# Reading the interface between a minibinder and an actinomycete acetyltransferase

The surface this binder covers spans a loop rich in aspartate and proline, a cluster of arginines, and strands bearing aromatic and aliphatic side chains. It belongs to the target, a predicted acetyltransferase from Actinomycetes. The binder is a helical protein of 79 residues. All structures and binding outcomes here are computed predictions, and none is measured in an assay.

Target sequence: MAGGITLRLADTSMRPVVERLGQLERHYLSQFTGDQPGPDGLFDFPRLSRFFTDADHHAFLIHSDGRLAGFCLVRPFDDGASFIHAFFVVRALRRHGVGLAAATELLRSRRGRWVIAFMEQNAPAARFWRQVATEVVGDTWTEELQRAPDNGHAFTLLHVDVDRFERDPS

Starting binder sequence: MSGEEWRRRKRRKRLYRFVRAILEQLKASGDGDEEKIKILEEILKELEDEDITSEELDEIVDELEEKQGDAIVIVSFDF

A model of the two together, with the target as the first chain:
């Protein structure tokens, strides 16, 4: 695992930083979704404002060795599980370790059920999230396929339960 | 038109198509919940308003997630 990873809660003062990194993430995803920026050059990022207004929505900045490396967004799933709404590490740091260290630290920071979603066409994400789930809970995670009713786009959901004996005392 | 107005209109159109697709699936299945169908029909009516605000669109997404459950999770990438 890469050392020097921190997840730092982003308050309202950091919203512009999250917004700018979010643009990079939305651009990356657009190769799979076909989404386009508007006339002002900005991709839509629905519900982003909630991560700075709602008490159960959390934005984090990811730092690697003190340098800004990315961000993630966590919100409730419909029955109390935590949902990873976004997770992004800048391209220059998408080598081994940074994303894995940040994602495993995120999952281990909250006991309970997590839901993680990705498109299988995004093969790097599909491999990454399965690796993260296995790292944190071994082979106990499960997956299911969902298809969007309007366009047939397929999403895989991973269900990861981090609440038993995953925390080792240190 | 402004970028914000462009995104709002795009979001309305996409959400409309999404809700309509769900509604058509429920009607075709034959065991669709009548209450869910009524809620979705009301939402479609709201989405016909081309001047619907971003805040109202947020409320509709919240209502869909609350009342339609996990089937709406996919929406987080699109809405």
């Amino acid at each position: 695992m890469a050392g020097g990873i921190t997840l730092r809660l982003a308050d309202t003062s950091m919203r512009p930083v999250v917004e700018r990194l979010g643009q990079l993430e939305r651009h990356y995803l657009s190769q799979f979704t076909g989404d386009q920026p508007g006339p002002d050059g900005l991709f839509d990022f629905p519900r982003l404002s909630r991560f700075f207004t709602d008490a159960d929505h959390h934005a984090f900045l990811i730092h690697s060795d003190g340098r800004l490396a990315g961000f993630c967004l966590v919100r409730p799933f419909d029955d109390g599980a935590s949902f990873i709404h976004a997770f992004f590490v800048v391209r220059a740091l998408r080598r081994h370790g940074v994303g894995l260290a940040a994602a495993t630290e995120l999952l281990r920071s909250r006991r309970g059920r997590w839901v993680i979603a990705f498109m299988e066409q995004n093969a790097p994400a599909a491999r990454f999230w399965r690796q993260v789930a296995t790292e944190v809970v071994g082979d106990t995670w499960t997956e299911e396929l969902q298809r969007a009713p309007d366009n047939g786009h397929a999403f895989t959901l991973l269900h990861v339960d981090v609440d038993r004996f995953e925390r080792d005392p240190s | 038109m402004s970028g914000e107005e462009w995104r709002r209109r795009k979001r309305r159109k996409r959400l409309y198509r999404f809700v309509r697709a769900i509604l058509e699936q429920l009607k075709a299945s034959g065991d669709g919940d009548e209450e869910k169908i009524k809620i979705l029909e009301e939402i479609l009516k709201e989405l016909e308003d081309e001047d619907i605000t971003s805040e109202e669109l947020d409320e509709i997404v919240d209502e869909l997630e609350e009342k339609q459950g996990d089937a709406i999770v996919i929406v987080s990438f699109d809405f």

Each trial makes one swap in the reference, the best design so far, which is initially the starting binder.

## Trial 1: R7D

Q: Binder Arg7, in helix 1, forms a salt bridge with target Asp40, hydrogen bonds to the Leu42 backbone and rests against Leu42 and Asp44. After R7D, is the binder predicted to bind more or less avidly?

A: Far less avidly, it seems. The variant cannot be placed on the target with confidence. Aspartate probably brings repulsion where arginine complements the acidic loop.

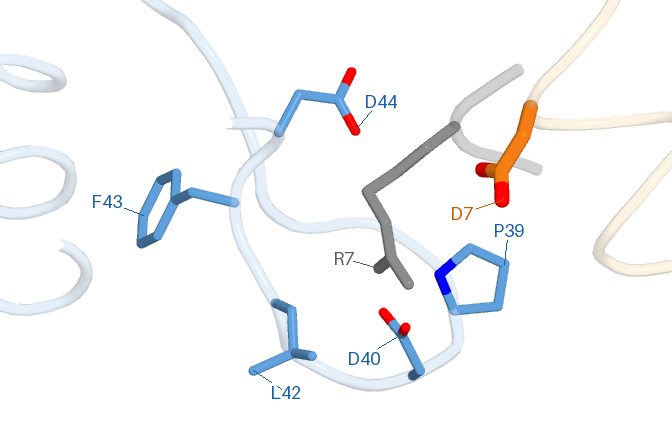
R7D beside target Asp40, Leu42 and Asp44, with the old side chain gray, the new one orange and target residues blue. Throughout, dashed lines are the polar contacts of just the one model drawn; a bond that most other predictions lack is treated as absent in the text.

## Trial 2: G3Y

Q: Binder Gly3, early in helix 1, only grazes target Pro39 and Asp40. What is the expected outcome of G3Y?

A: Probably diminished binding. Tyrosine lies against target Asp40 and Leu42. Binder Arg7 trades its salt bridge from target Asp40 to Asp44, and both it and binder Lys10 lose their hydrogen bonds to the target backbone. The added bulk may unseat the helix.

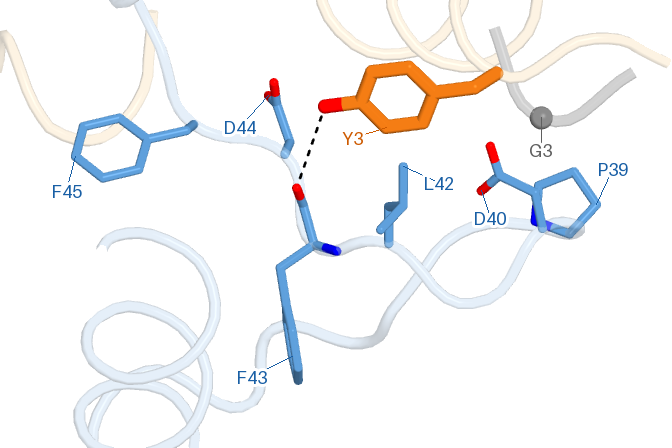
G3Y near target Pro39, Asp40 and Leu42.

## Trial 3: Q25V

Q: Binder Gln25, in helix 1, brushes target Pro149. Is Q25V predicted to strengthen or weaken binding?

A: Neither; predicted binding stays about the same. Valine meets the proline just as lightly, and the reference keeps glutamine.

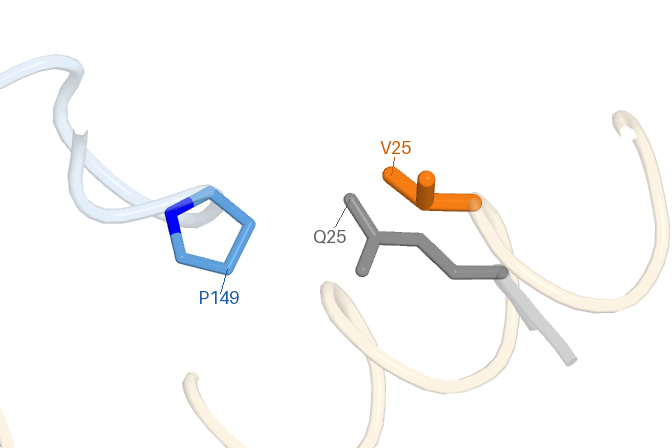
Q25V beside target Pro149.

## Trial 4: W6V

Q: Binder Trp6, in helix 1, lies across target Pro37, Gly38 and Pro39. Is W6V likely to harm binding?

A: Yes, it is predicted to be very harmful, and no reliable bound arrangement emerges. Valine is probably too small to cover this stretch as the broad indole ring does.

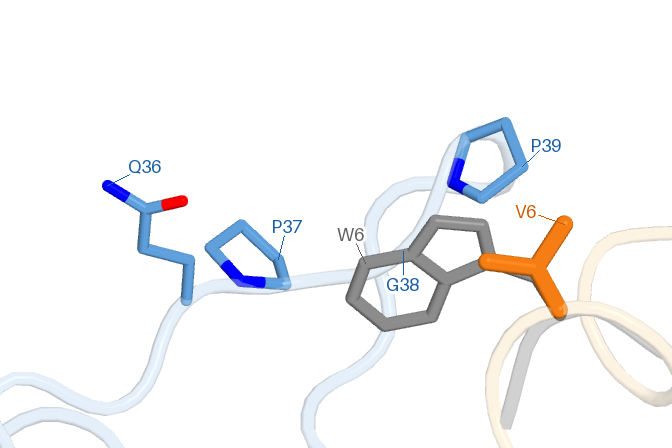
W6V, with the variant overlaid on the reference pose, beside target Pro37, Gly38 and Pro39.

## Trial 5: A21L

Q: Binder Ala21, in helix 1, sits against target Pro149 and Asp150. After A21L, does the modelled binder hold on more or less avidly?

A: Apparently neither, so alanine stays. Leucine touches the same residues. Binder Asp58 and Asp62 gain contact with target Arg47 while binder Arg14 loses its salt bridge to target Asp35, changes that may cancel out.

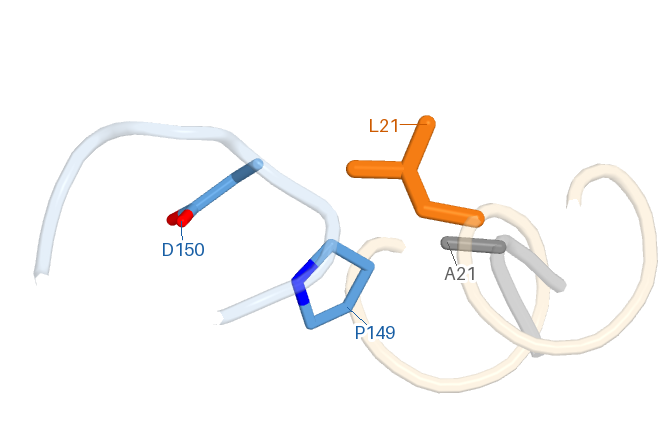
A21L next to target Pro149 and Asp150.

## Trial 6: S76L

Q: Binder Ser76, in helix 4, touches target Phe83. What is S76L expected to do?

A: Probably improve binding, and this variant becomes the reference. Leucine only skims target Arg47. Binder Arg14 loses its salt bridge to target Asp35, and binder Phe77 its backbone hydrogen bond to target Arg26. The contacts do not explain the gain, though leucine's greater preference for helices might contribute.

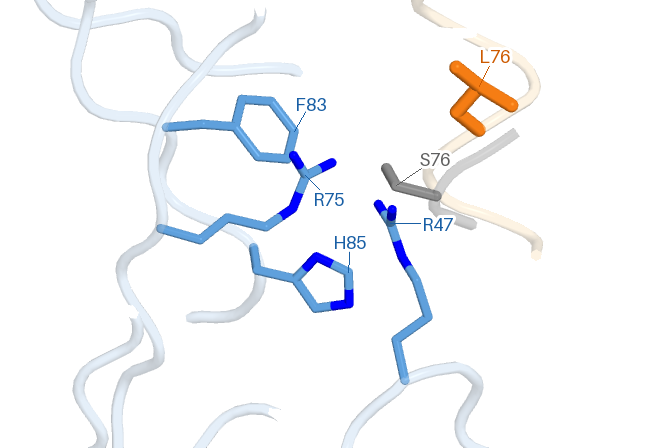
S76L among target Arg47, Arg75, Phe83 and His85.

## Trial 7: G3N

Q: Binder Gly3 still sits at the fringe of target Pro39 and Asp40. Is G3N predicted to strengthen or weaken binding?

A: It is predicted to weaken it. Asparagine hydrogen bonds to target Asp40, but binder Trp6 loses target Pro37 and binder Val61 loses target Arg47. Together with the tyrosine result, this suggests that a side chain here disturbs how helix 1 meets the loop.

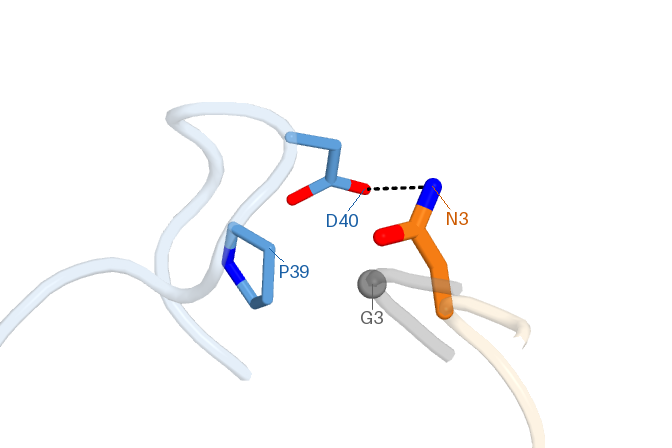
G3N beside target Pro39 and Asp40.

## Trial 8: L76Y

Q: Binder Leu76 makes only glancing contact with target Arg47. Is L76Y likely to be harmful?

A: No, it is predicted to be beneficial, and tyrosine enters the reference. The binder shifts on the target, and the ring settles against target Ala148 and Phe155, with a hydrogen bond to Asp150. Binder Arg11 also gains a salt bridge with target Asp44. A large ring with a polar tip plausibly suits this spot, although the shift may supply part of the gain.

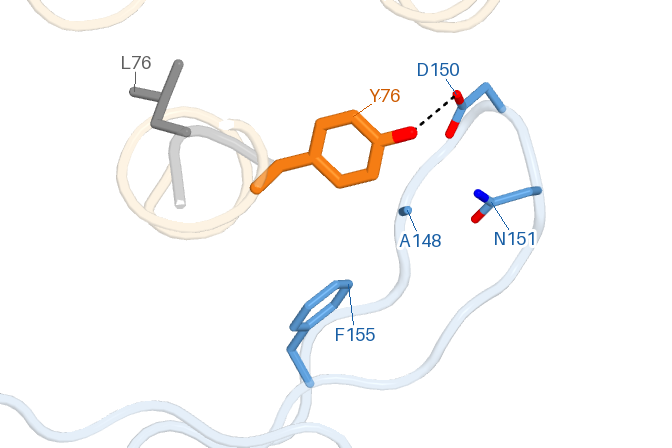
L76Y with target Ala148, Asp150 and Phe155.

## Trial 9: D78S

Q: Binder Asp78, in helix 4, forms salt bridges with target Arg47 and Arg75, a hydrogen bond with His85 and a backbone hydrogen bond with Arg26. After D78S, is predicted binding more or less avid?

A: More avid, it seems, and Ser78 joins Tyr76 in the reference. Serine keeps the backbone bond and nestles against target Phe83 and His85. Binder Ala71 and Ile74 gain contact with target Phe77 and Phe83 respectively, though binder Tyr76 leaves target Phe155. The smaller residue may let the helix sit more snugly, outweighing the lost salt bridges.

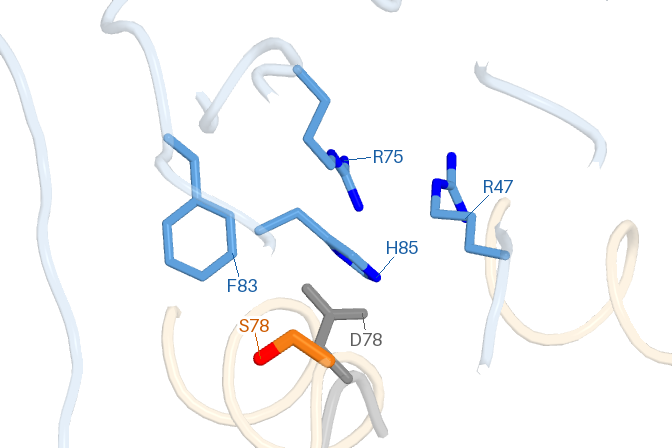
D78S amid target Arg47, Arg75, Phe83 and His85.

## Trial 10: Y76N

Q: Binder Tyr76 now rests on target Ala148 and Asp150 and hydrogen bonds to the latter. What is the expected outcome of Y76N?

A: Probably greatly diminished binding. Asparagine retains only target Ala148, and binder Ile72 loses target Phe155. The shorter side chain seems unable to replace tyrosine's reach and surface.

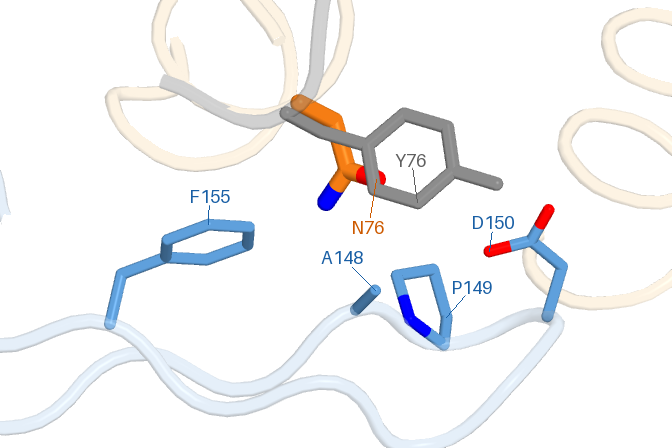
Y76N near target Ala148, Asp150 and Phe155.

## Trial 11: I72V

Q: Binder Ile72, in helix 4, lies along target Gln146, Arg147, Ala148 and Phe155. Is I72V predicted to strengthen or weaken binding?

A: Neither; predicted binding is about the same, and isoleucine stays. Valine keeps only target Gln146, but binder Tyr76 regains target Phe155, which may compensate.

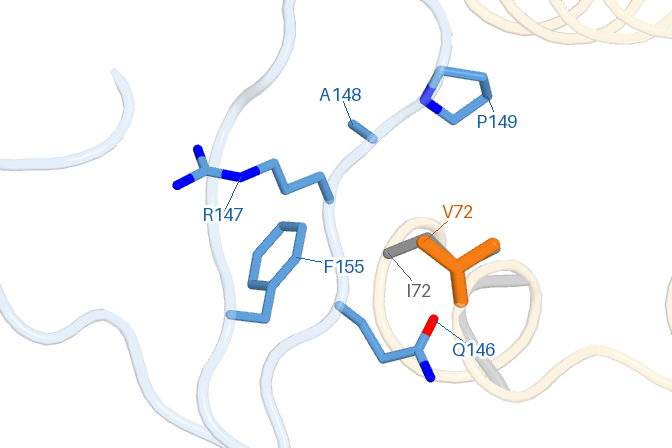
I72V alongside target Gln146, Arg147, Ala148 and Phe155.

## Trial 12: V75I

Q: Binder Val75, in helix 4, fits against a hydrophobic patch of target Phe83, Ala117, Phe155 and Leu157. Is V75I likely to be harmful?

A: No, it is predicted to be neutral, and the reference is unchanged. Isoleucine touches the same residues, so the patch apparently has room for another carbon.

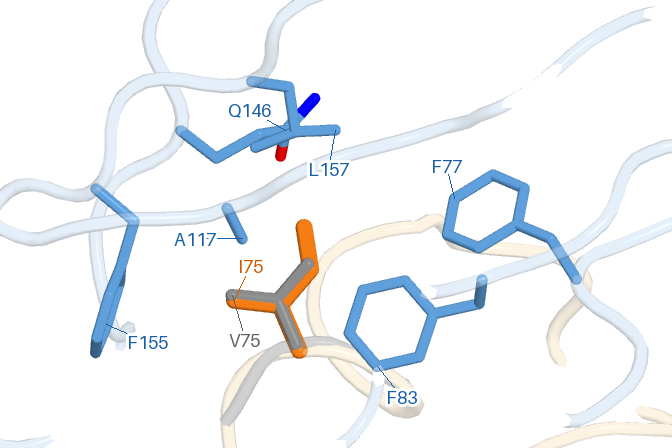
V75I with target Phe83, Ala117, Phe155 and Leu157.

## Trial 13: V75L

Q: V75L puts leucine where binder Val75 meets that same patch. Does the modelled binder bind more or less avidly?

A: Less avidly, it seems. Leucine exchanges target Ala117 for Gln146, while binder Ser78 loses target His85 and binder Phe79 loses target Leu29. Leucine matches isoleucine in size but branches farther from the backbone, so shape is the likely cause.

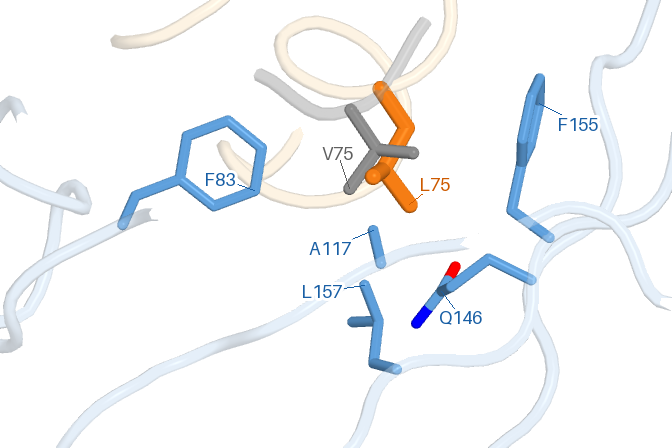
V75L among target Phe83, Ala117, Gln146 and Phe155.

## Trial 14: V75Y

Q: V75Y replaces binder Val75, on the target's hydrophobic patch, with an aromatic residue. What outcome is expected?

A: Probably diminished binding. Tyrosine keeps target Phe155 but leaves the rest of the patch, touching Ala148 and hydrogen bonding to Asn151. Binder Ala71 and Ile72 also lose contacts. The ring appears too large for valine's niche.

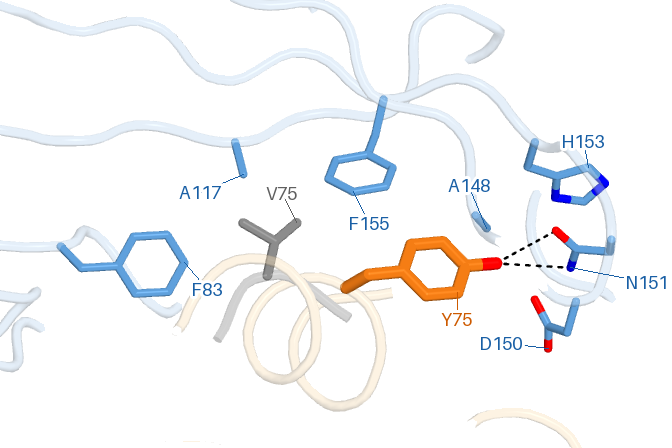
V75Y near target Phe83, Ala148, Asn151 and Phe155.

## Trial 15: D58N

Q: Binder Asp58, in helix 3, scarcely reaches target Arg50. Is D58N predicted to strengthen or weaken binding?

A: Neither; predicted binding holds about steady, and aspartate stays. Asparagine's contact is equally faint, suggesting that this charge contributes little.

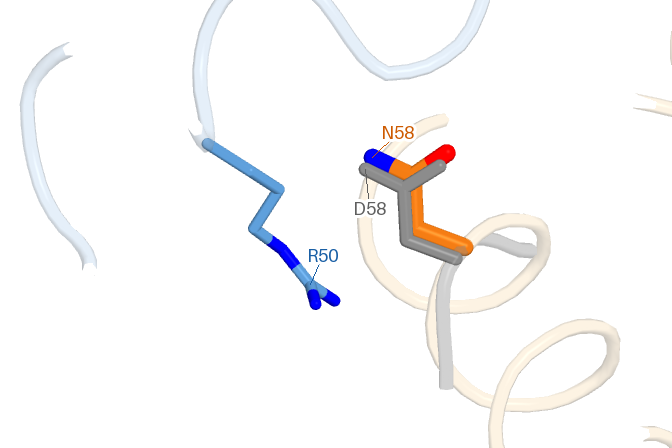
D58N beside target Arg50.

## Trial 16: I22A

Q: Binder Ile22, in helix 1, leans on target Pro149. Is I22A likely to be harmful?

A: No, it is predicted to be neutral, and the reference stands. Alanine still reaches the proline, so the extra bulk seems dispensable.

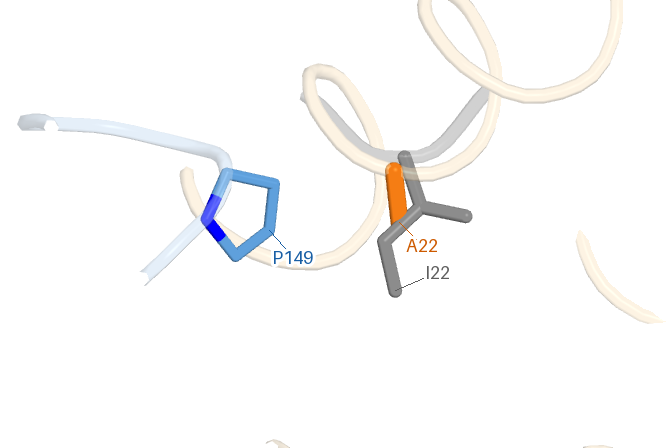
I22A next to target Pro149.

## Trial 17: I72Q

Q: Binder Ile72 covers target Gln146 through Ala148, plus Phe155. After I72Q, is predicted binding more or less avid?

A: Less avid, it seems. Glutamine hydrogen bonds to the backbone of target Arg147 and touches Pro149, but gives up isoleucine's packing, and binder Phe79 loses target Leu29. Since valine is tolerated, the position probably prefers a nonpolar side chain.

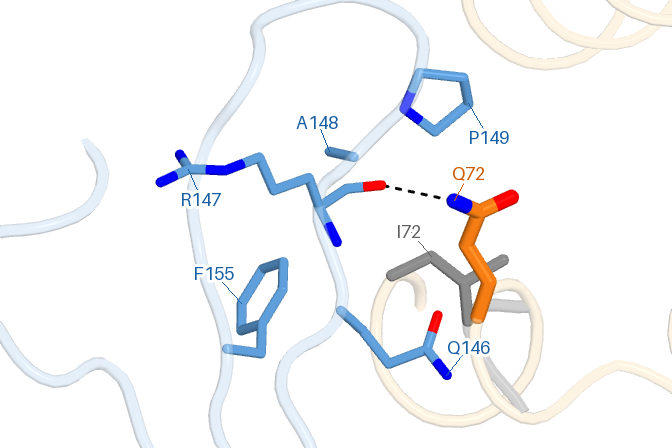
I72Q with target Gln146, Arg147, Pro149 and Phe155.

## Trial 18: G69H

Q: Binder Gly69, in the loop before helix 4, is in slight contact with target Asp78. What is the expected outcome of G69H?

A: Probably unchanged binding, so glycine stays. Histidine finds no lasting partner on the target and may simply face solvent.

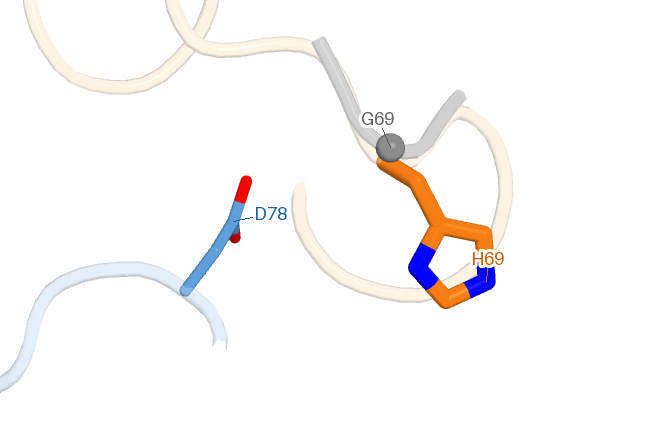
G69H near target Asp78.

## The overall best: S76Y/D78S

The best design carries S76Y/D78S, with the tyrosine arriving by way of leucine. Its predicted binding is far better than the starting binder's, and its interface is modelled with confidence.

Final binder sequence: MSGEEWRRRKRRKRLYRFVRAILEQLKASGDGDEEKIKILEEILKELEDEDITSEELDEIVDELEEKQGDAIVIVYFSF

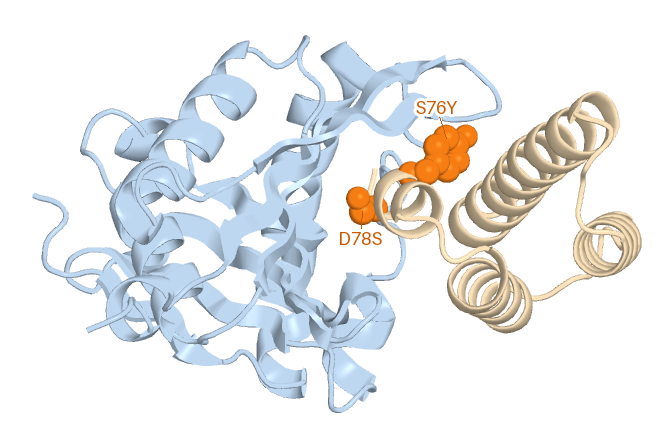
The whole final complex, with the target pale blue, the binder pale orange and the S76Y/D78S side chains as orange spheres.

## What this target wants from a binder

Along the target's acidic loop, the predictions favor a broad ring at binder position 6, arginine at 7 and glycine at 3. Binder Lys10 and Arg11 add salt bridges there, and binder Asp62 and Glu65 pair with target arginines, though no trial tests these directly.

In binder helix 4, they favor isoleucine or valine at 72 and 75, tyrosine at 76 reaching target Asp150, and serine over aspartate at 78. Binder positions 21, 22, 25, 58 and 69 tolerate the swaps tried, without predicted gain.

The changes to avoid in the binder are negative charge at 7, a small side chain at 6, a short polar one at 76, added bulk at 3, glutamine at 72, and leucine or tyrosine at 75. A new hydrogen bond is no guarantee: at 3, 72 and 75, it comes with lost packing and weaker predicted binding.